Binding a YpoC-Like Domain: Questions on a Helical Minibinder

The surface that the binder covers is built mostly from helices of the target, a YpoC-like domain-containing protein from Bacillus, with a few loop residues joining in. It is a mixed surface, where greasy and aromatic side chains sit among several arginines and a few acids. The binder is a helical minibinder of 88 residues, and its helices 2 and 4 make nearly all the contacts. Structures and binding outcomes alike are computed estimates of interface quality, and no experiment stands behind them.

Target sequence: MNLSKPWLEEDKYIPQLLQEWKSLEIEIKTLFANRQNDAVLLPMKQGIDLLIRFVFWSNKLPVVKLEEADIDGLLIKPVNFMERIQFLMLRPNLYPSFRQLTELFSEQEKQYSKYLAIEETKRKK
Starting binder sequence: SEELEKKIEKLIKELEKLAEEALEAIKKTKNKKKAKRLFWAFREIARKLNELKNPSPEQLEEVEELDEENLDYFIEQYYEALREIIEE

This is the structural model for those sequences.
Amino acid sequence: MNLSKPWLEEDKYIPQLLQEWKSLEIEIKTLFANRQNDAVLLPMKQGIDLLIRFVFWSNKLPVVKLEEADIDGLLIKPVNFMERIQFLMLRPNLYPSFRQLTELFSEQEKQYSKYLAIEETKRKK
Amino acid sequence: SEELEKKIEKLIKELEKLAEEALEAIKKTKNKKKAKRLFWAFREIARKLNELKNPSPEQLEEVEELDEENLDYFIEQYYEALREIIEE
């Protein structure tokens, strides 16, 4: 039985996660362009799951329910992450929710990249 | 191009109206979590307004591909997102 713990090898699995998001983002854009709000719901929920996974794995943590997690204690997260994810979860199949999801991904990528750069500087000392 | 300018003007006017509604809702609510959600809705409306007023070439192409039905669809998407928060 191979039990993967991606949060302990996040530098390997986060790039794969981001590739999944890029493919999903294109799909969601196409669905909104064709006004398919019902069909966009599942891919939007998948994108939200990917974002949550990205945030937790960036902090080397397994995913837990957001209401059970100490989100304020996470080092690597978007600004006001809980309020912003709650905004997009109210109606995930609306275009402004997709815009928020895209922004959250972009911000998390910047935060994670910043963390990696800081850690590399510490190793060089 | 005259038709494109009318589309952009209509979208700007409707989004400005929604932005004003968001700001008024923020002033009225005493619930801090609701105020934050309204602020993020307002921020998304303001971001779209900035794109329409200072569009990139790609953003101009997106608007040129819109017909009147698509324009109303996107306005309604922003309206529904804001209304959901206001009425919760």

On the target, F87, L90, Y95 and P96 offer greasy or aromatic contacts, R35, R84, R91 and R99 carry positive charge, and E83 and E103 carry negative charge. Each trial changes the parent sequence, meaning the best design so far, and a variant replaces it only when it is predicted to bind better.

Trial 1 combines R47S + K48M + F74Y. In binder helix 2, R47 forms a salt bridge with the target's E103 but sits near the like-charged R99, as does K48. In helix 4, F74 lies against the target's Y95. Sort R47S + K48M + F74Y into one of three bins: stronger binder, weaker binder, or no change.

Prediction: Stronger binder, by a wide margin, so this variant becomes the parent sequence. S47 now hydrogen-bonds to R99, M48 grazes R99, and Y74 touches both F32 and Y95. A likely reason is that two positive charges no longer crowd the target's arginine, though the three mutations are not separated.

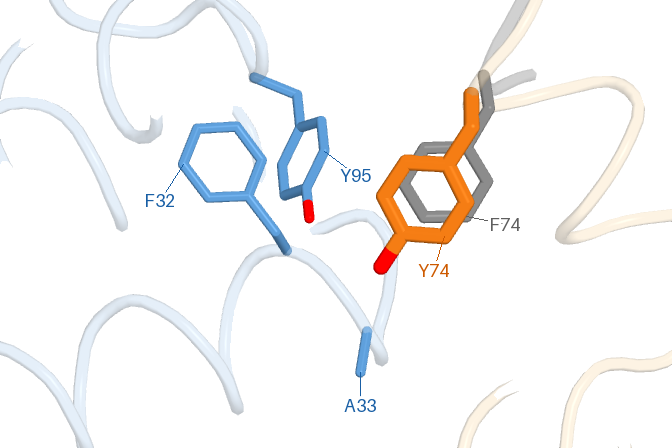
Close-up of F74Y, with the old side chain gray, the new one orange, and target residues F32, A33 and Y95 blue. Here and below, any dashes link polar atoms that lie close in one sampled model; some don't hold up in repeat predictions, and the text doesn't count them.

Trial 2 combines E44Y + Q77N + E80A. E44, in helix 2, forms a salt bridge with the target's R99 and also touches Q100. In helix 4, Q77 hydrogen-bonds to N37 and to the backbone of Y95, while E80 rests against L94. What happens to binding of the target when the binder carries all three mutations?

Prediction: Binding probably deteriorates badly, and the parent sequence stays. The model cannot place this variant reliably, so there are no new contacts to read. Losing E44's negative charge beside R99 may contribute, but the blame cannot be divided.

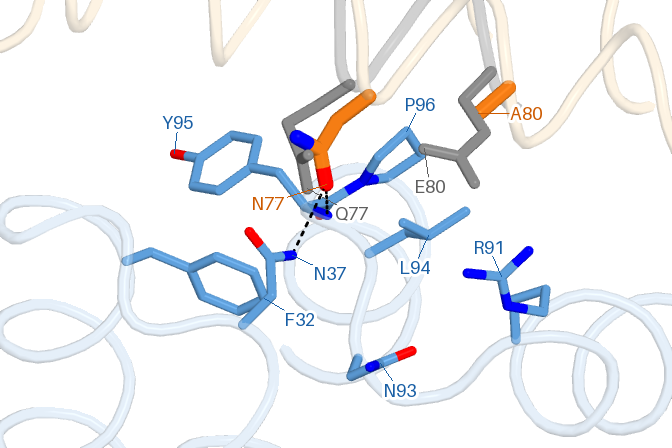
Close-up of Q77N and E80A, with target residues F32, N37, R91, N93, L94, Y95 and P96.

Trial 3 is the single mutation Y73F. Y73, in helix 4, lies against the target's F32, R35 and N37, and hydrogen-bonds to N37. If Y73F were the only difference from the parent sequence, would binding remain the same?

Prediction: No, it would decrease, and the parent sequence stays. F73 still touches the same three target residues, but the hydrogen bond to N37 is gone. Phenylalanine has no hydroxyl, so that lost bond is the likely cost in this parent.

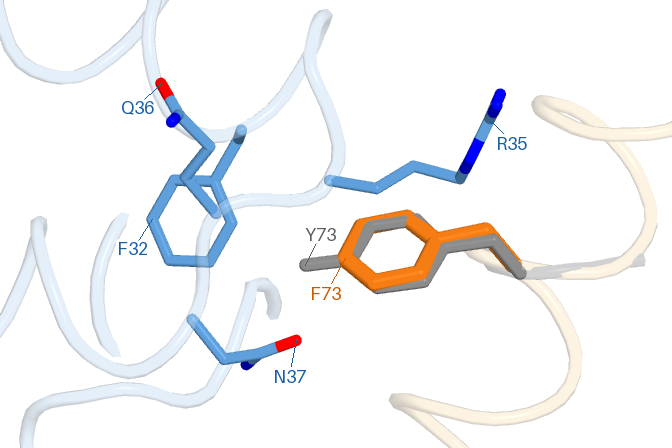
Close-up of Y73F, with target residues F32, R35, Q36 and N37.

Trial 4 combines S47A + M48F + Y78F. In helix 2, S47 hydrogen-bonds to the target's R99 and M48 grazes it. In helix 4, Y78 lies against Y95 and P96 and hydrogen-bonds to R99. Does the S47A + M48F + Y78F variant hold on to the target more tightly?

Prediction: Seemingly not; its grip loosens greatly, and the parent sequence stays. No trustworthy placement emerges. Two of the mutations remove hydroxyls that bonded to R99, which may matter, but this trial cannot show which change does the damage.

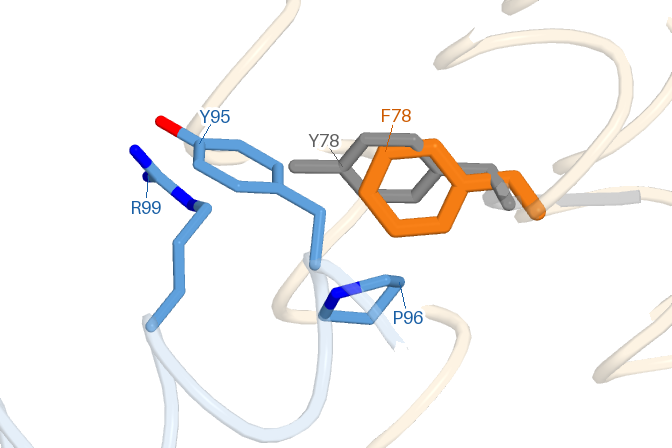
Close-up of Y78F, the variant laid onto the earlier design's pose, with target residues Y95, P96 and R99.

Trial 5 combines S47A + Y78I + E84Y. S47 and Y78 have the roles just described, and E84, in helix 4, touches the target's R91 and forms a salt bridge with it. Might this variant be expected to bind the target more poorly?

Prediction: Yes, poorer binding is expected, and the parent sequence stays. A47 only skims R99, I78 has no lasting contact, and Y84 lies against F87 and R91 without a salt bridge. Binder residue R37 gains contacts with E83, Q86 and F87, but K36 loses its salt bridge with E83 and Q77 its hydrogen bond to N37. The lost polar and charged bonds probably outweigh the gains.

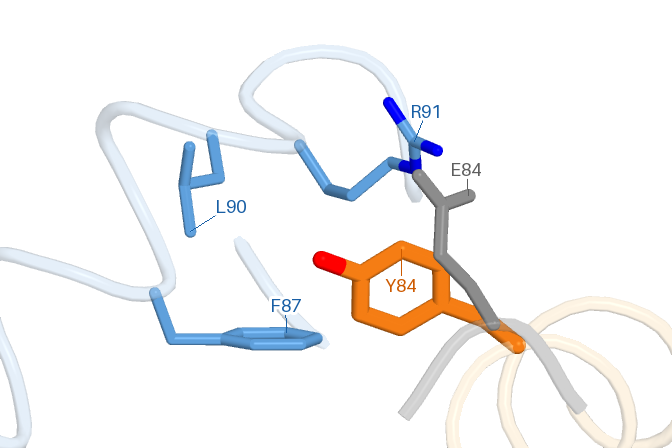
Close-up of E84Y, with target residues F87, L90 and R91.

Trial 6 is E69R alone. E69, in helix 4, forms a salt bridge with the target's R35. Sort E69R into one of three bins: stronger binder, weaker binder, or no change.

Prediction: Weaker binder, so the parent sequence stays. R69 reaches R35 only through a hydrogen bond from its own backbone, and A81 loses its contact with the target's P96. The likely reason is charge: an attractive pair becomes two positive side chains.

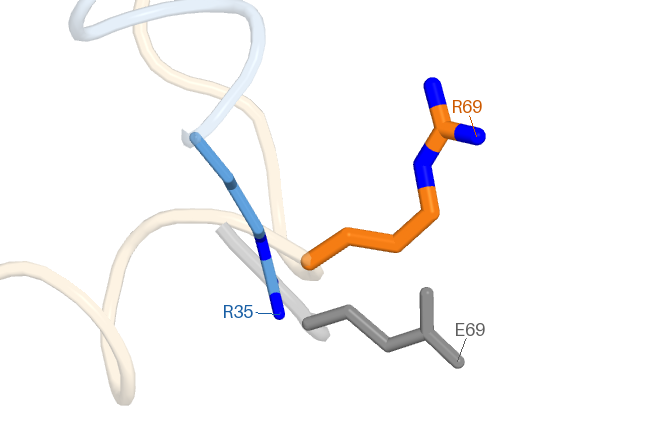
Close-up of E69R, with target residue R35.

Trial 7 combines Q77L + Y78F + E84Q. Q77 hydrogen-bonds to the target's N37 and to the backbone of Y95, Y78 touches Y95 and P96 and bonds to R99, and E84 pairs with R91. What happens to binding of the target when the binder carries these three mutations?

Prediction: Binding probably deteriorates sharply, and the parent sequence stays. The variant's placement is too uncertain to give contacts. Each mutation removes a polar or charged group that had a partner on the target, a plausible shared cause, but their shares remain unknown.

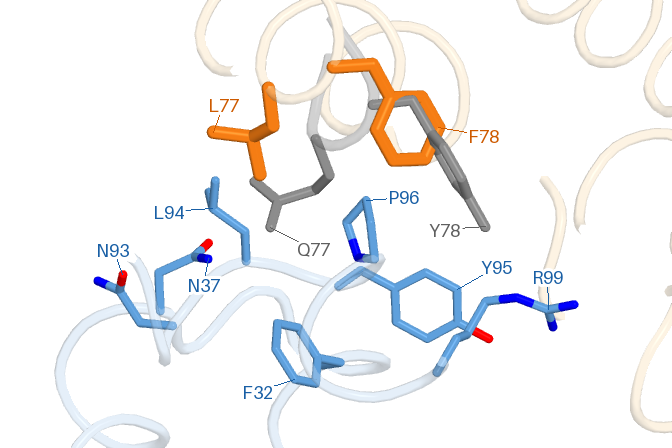
Close-up of Q77L and Y78F, the variant laid onto the earlier design's pose, with target residues F32, N37, N93, L94, Y95, P96 and R99.

Trial 8 combines E69D + Y74E + I85D, all in helix 4. E69 pairs with the target's R35, Y74 lies against F32 and Y95, and I85 lies against F87. If these mutations were the only difference from the parent sequence, would binding remain the same?

Prediction: No, it would decrease by a large amount, and the parent sequence stays. Again, no contacts can be trusted. Y74E and I85D put negative charges where uncharged side chains met aromatic ones, which probably hurts, though neither is tested alone.

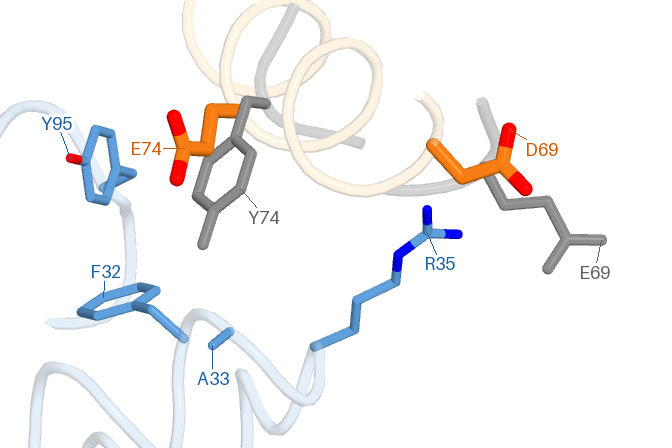
Close-up of Y74E and E69D, with target residues F32, A33, R35 and Y95.

Trial 9 combines K33Y + Q77M + Y78E. K33, in helix 2, has no lasting contact with the target. Q77 bonds to N37 and the backbone of Y95, and Y78 touches Y95 and P96 and bonds to R99. Does the K33Y + Q77M + Y78E variant hold on to the target more tightly?

Prediction: Seemingly not; its grip loosens greatly, and the parent sequence stays. The model offers no dependable pose. Methionine cannot replace glutamine's hydrogen bonds, a possible part of the loss that this combination cannot isolate.

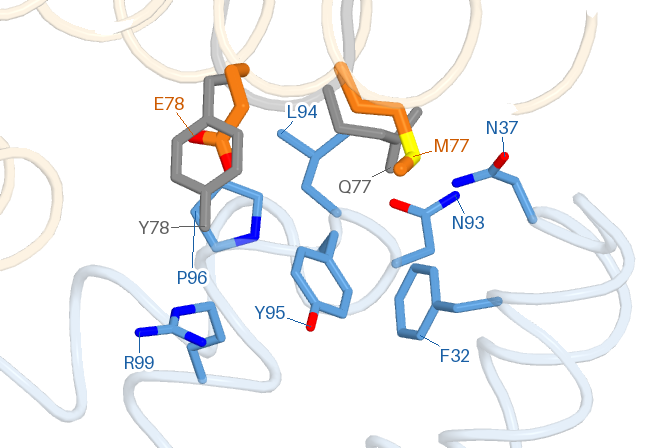
Close-up of Q77M and Y78E, the variant laid onto the earlier design's pose, with target residues F32, N37, N93, L94, Y95, P96 and R99.

Trial 10 tests Y78F by itself. Y78 lies against the target's Y95 and P96 and hydrogen-bonds to R99. Might the Y78F variant be expected to bind the target more poorly?

Prediction: Yes, much poorer binding is expected, and the parent sequence stays. F78 keeps its contacts with Y95 and P96 but loses the bond to R99. With only a hydroxyl removed, that missing bond is the likeliest reason.

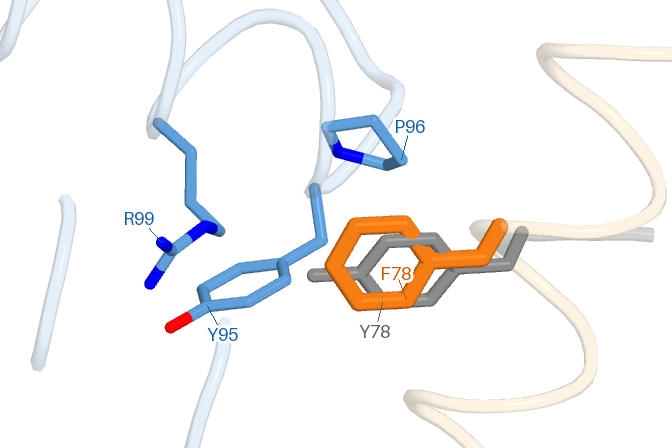
Close-up of Y78F, with target residues Y95, P96 and R99.

Trial 11 combines Y74H + E80K + E84D in helix 4. Y74 touches the target's F32 and Y95, E80 rests against L94, and E84 touches R91 and forms a salt bridge with it. Sort Y74H + E80K + E84D into one of three bins: stronger binder, weaker binder, or no change.

Prediction: Weaker binder, by a wide margin, so the parent sequence stays. H74 keeps Y95 but loses F32, K80 still touches L94, and D84 keeps only the salt bridge. Smaller side chains at 74 and 84 may explain the thinner contact, but the trial does not rank the three changes.

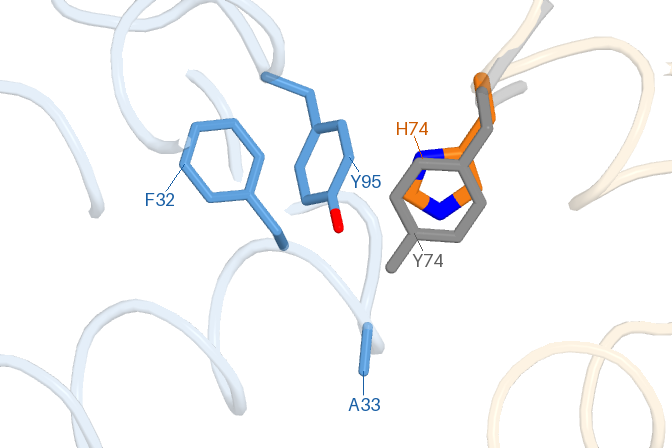
Close-up of Y74H, with target residues F32, A33 and Y95.

Trial 12 is E80L alone. E80, in helix 4, rests against the target's L94. What happens to binding of the target when the binder carries E80L?

Prediction: Binding probably improves greatly, and the E80L variant becomes the parent sequence. L80 touches the same L94, and W40 in helix 2 gains a hydrogen bond to the target's E83. The likely reason is polarity: a greasy side chain suits a leucine better than a charged one does.

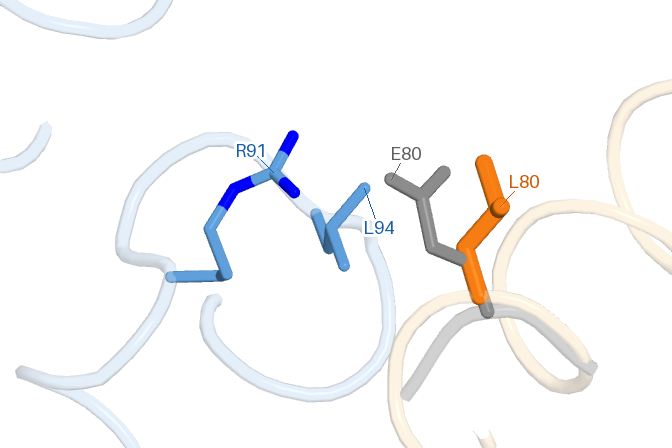
Close-up of E80L, with target residues R91 and L94.

Trial 13 combines E44R + E69Y + Y73L. E44 now touches the target's F87, P96, R99 and Q100, with a salt bridge to R99 and a hydrogen bond to Q100. E69 pairs with R35, and Y73 touches F32, R35 and N37 and bonds to N37. If these mutations were the only difference from the parent sequence, would binding remain the same?

Prediction: No, it would decrease by a large amount, and the parent sequence stays. No reliable pose appears. E44R puts a positive charge where a negative one paired with R99, which probably hurts, but the other two changes may share the blame.

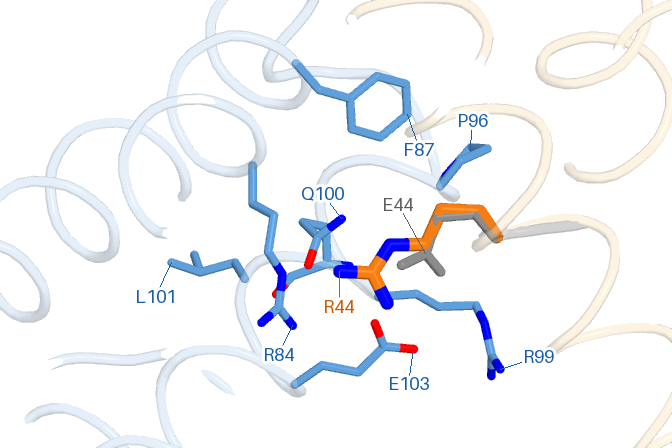
Close-up of E44R, the variant laid onto the earlier design's pose, with target residues R84, F87, P96, R99, Q100, L101 and E103.

Trial 14 combines E61K + Y73F + E88Q. E61, in helix 3, has no lasting contact with the target, and E88, in a loop, only brushes L90. Y73 touches F32, R35 and N37 and bonds to N37. Does the E61K + Y73F + E88Q variant hold on to the target more tightly?

Prediction: Seemingly yes, and this variant becomes the parent sequence. F73 keeps its three neighbors but again loses the bond to N37, while K61 and Q88 make no new contacts. The contacts therefore do not explain the gain. Y73F alone looked harmful in an earlier parent, so its own effect here is unclear.

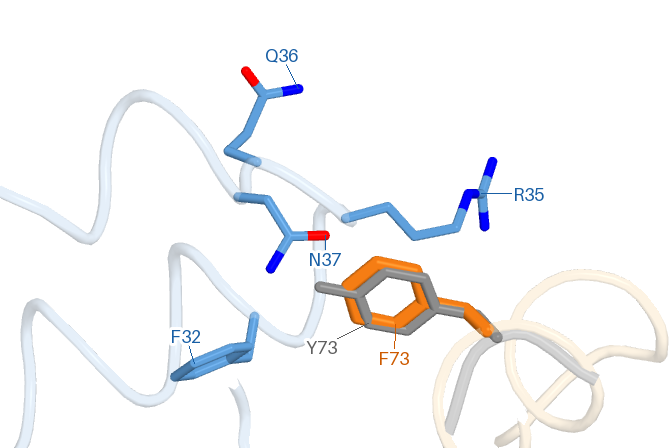
Close-up of Y73F, with target residues F32, R35, Q36 and N37.

Trial 15 is M48W alone. M48, in helix 2, lies against the target's R99. Might the M48W variant be expected to bind the target more poorly?

Prediction: Yes, much poorer binding is expected, and the parent sequence stays. W48 touches Y95 as well as R99, yet W40 loses its contact with F87 and its bond to E83, and R37 loses L90. Tryptophan's bulk may disturb its neighbors, costing more than the new contact brings.

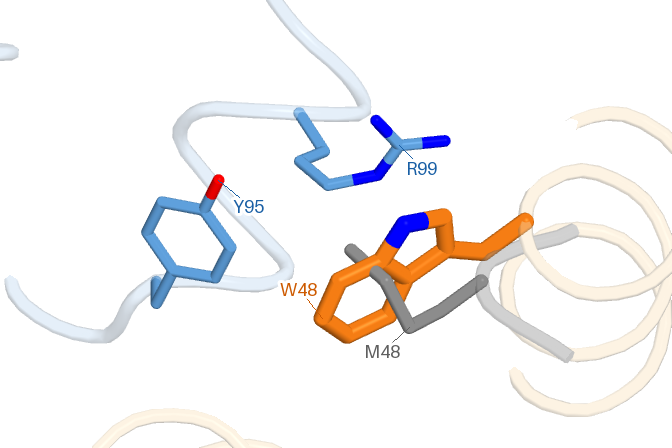
Close-up of M48W, with target residues Y95 and R99.

Trial 16 combines W40Y + E44D + I85L. W40 touches the target's N80, E83, R84 and F87 and bonds to E83. E44 pairs with R99 and touches F87, P96 and Q100, and I85 touches F87 and L90. Sort W40Y + E44D + I85L into one of three bins: stronger binder, weaker binder, or no change.

Prediction: Weaker binder, so the parent sequence stays. Y40 keeps N80, now with a hydrogen bond, and R84. D44 keeps only R99, and L85 only F87. Aspartate is shorter than glutamate, which fits its lost contacts, but the drop belongs to the trio.

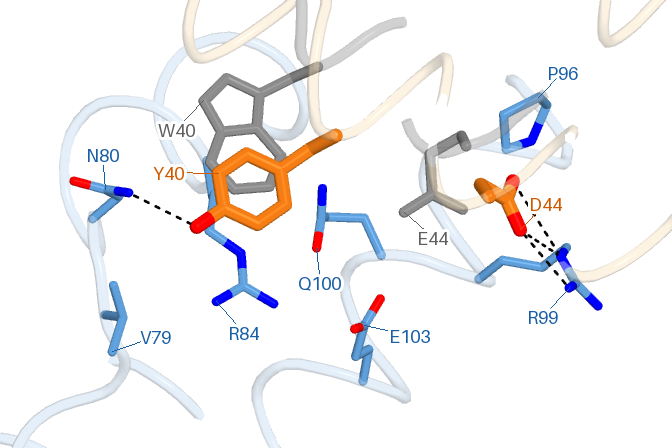
Close-up of W40Y and E44D, with target residues V79, N80, R84, P96, R99, Q100 and E103.

The best design overall is therefore the trial 14 variant, predicted to bind much better than the start. It carries R47S, K48M, E61K, Y73F, F74Y, E80L and E88Q.

Final binder sequence: SEELEKKIEKLIKELEKLAEEALEAIKKTKNKKKAKRLFWAFREIASMLNELKNPSPEQLKEVEELDEENLDFYIEQYYLALREIIEQ

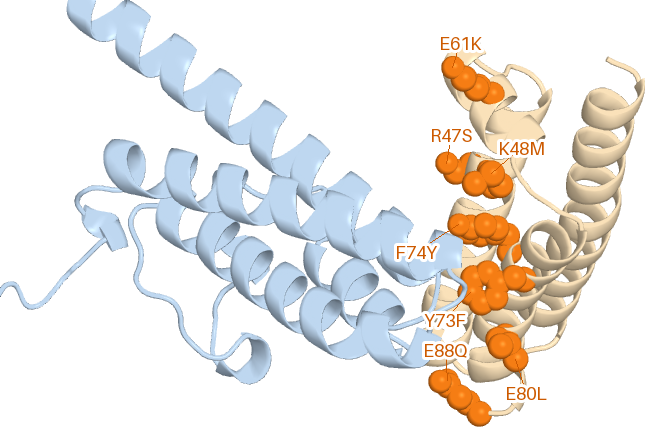
The whole final complex, with the target pale blue, the binder pale orange, and the side chains that differ from the start shown as orange spheres.

What does this target want from a binder? The predictions are clearest where one mutation is tested alone. Position 78 favors tyrosine, whose ring meets Y95 and P96 while its hydroxyl serves R99. Position 80 favors a greasy leucine against L94. Position 69 favors glutamate over arginine beside R35, and position 48 favors methionine over tryptophan near R99.

Elsewhere the evidence comes from combinations, so it is softer. Acids at 44 and 84 appear to suit R99 and R91, and even shortening them to aspartate occurs only in weaker variants. Glutamine at 77, with its bonds to N37 and the Y95 backbone, is never replaced without loss. Tyrosine at 74, tryptophan at 40 and isoleucine at 85 look worth keeping for their contacts with aromatic and greasy target residues, and serine at 47 for its bond to R99. Position 73 needs an aromatic ring near F32, but whether it should be tyrosine or phenylalanine seems to depend on the rest of the sequence.

The predictions advise against placing positive charge beside the target's arginines, putting charge against its greasy patches, and trading a bonded polar group for a merely similar shape. They also warn that an added contact, like that of W48, is no guarantee of a better interface.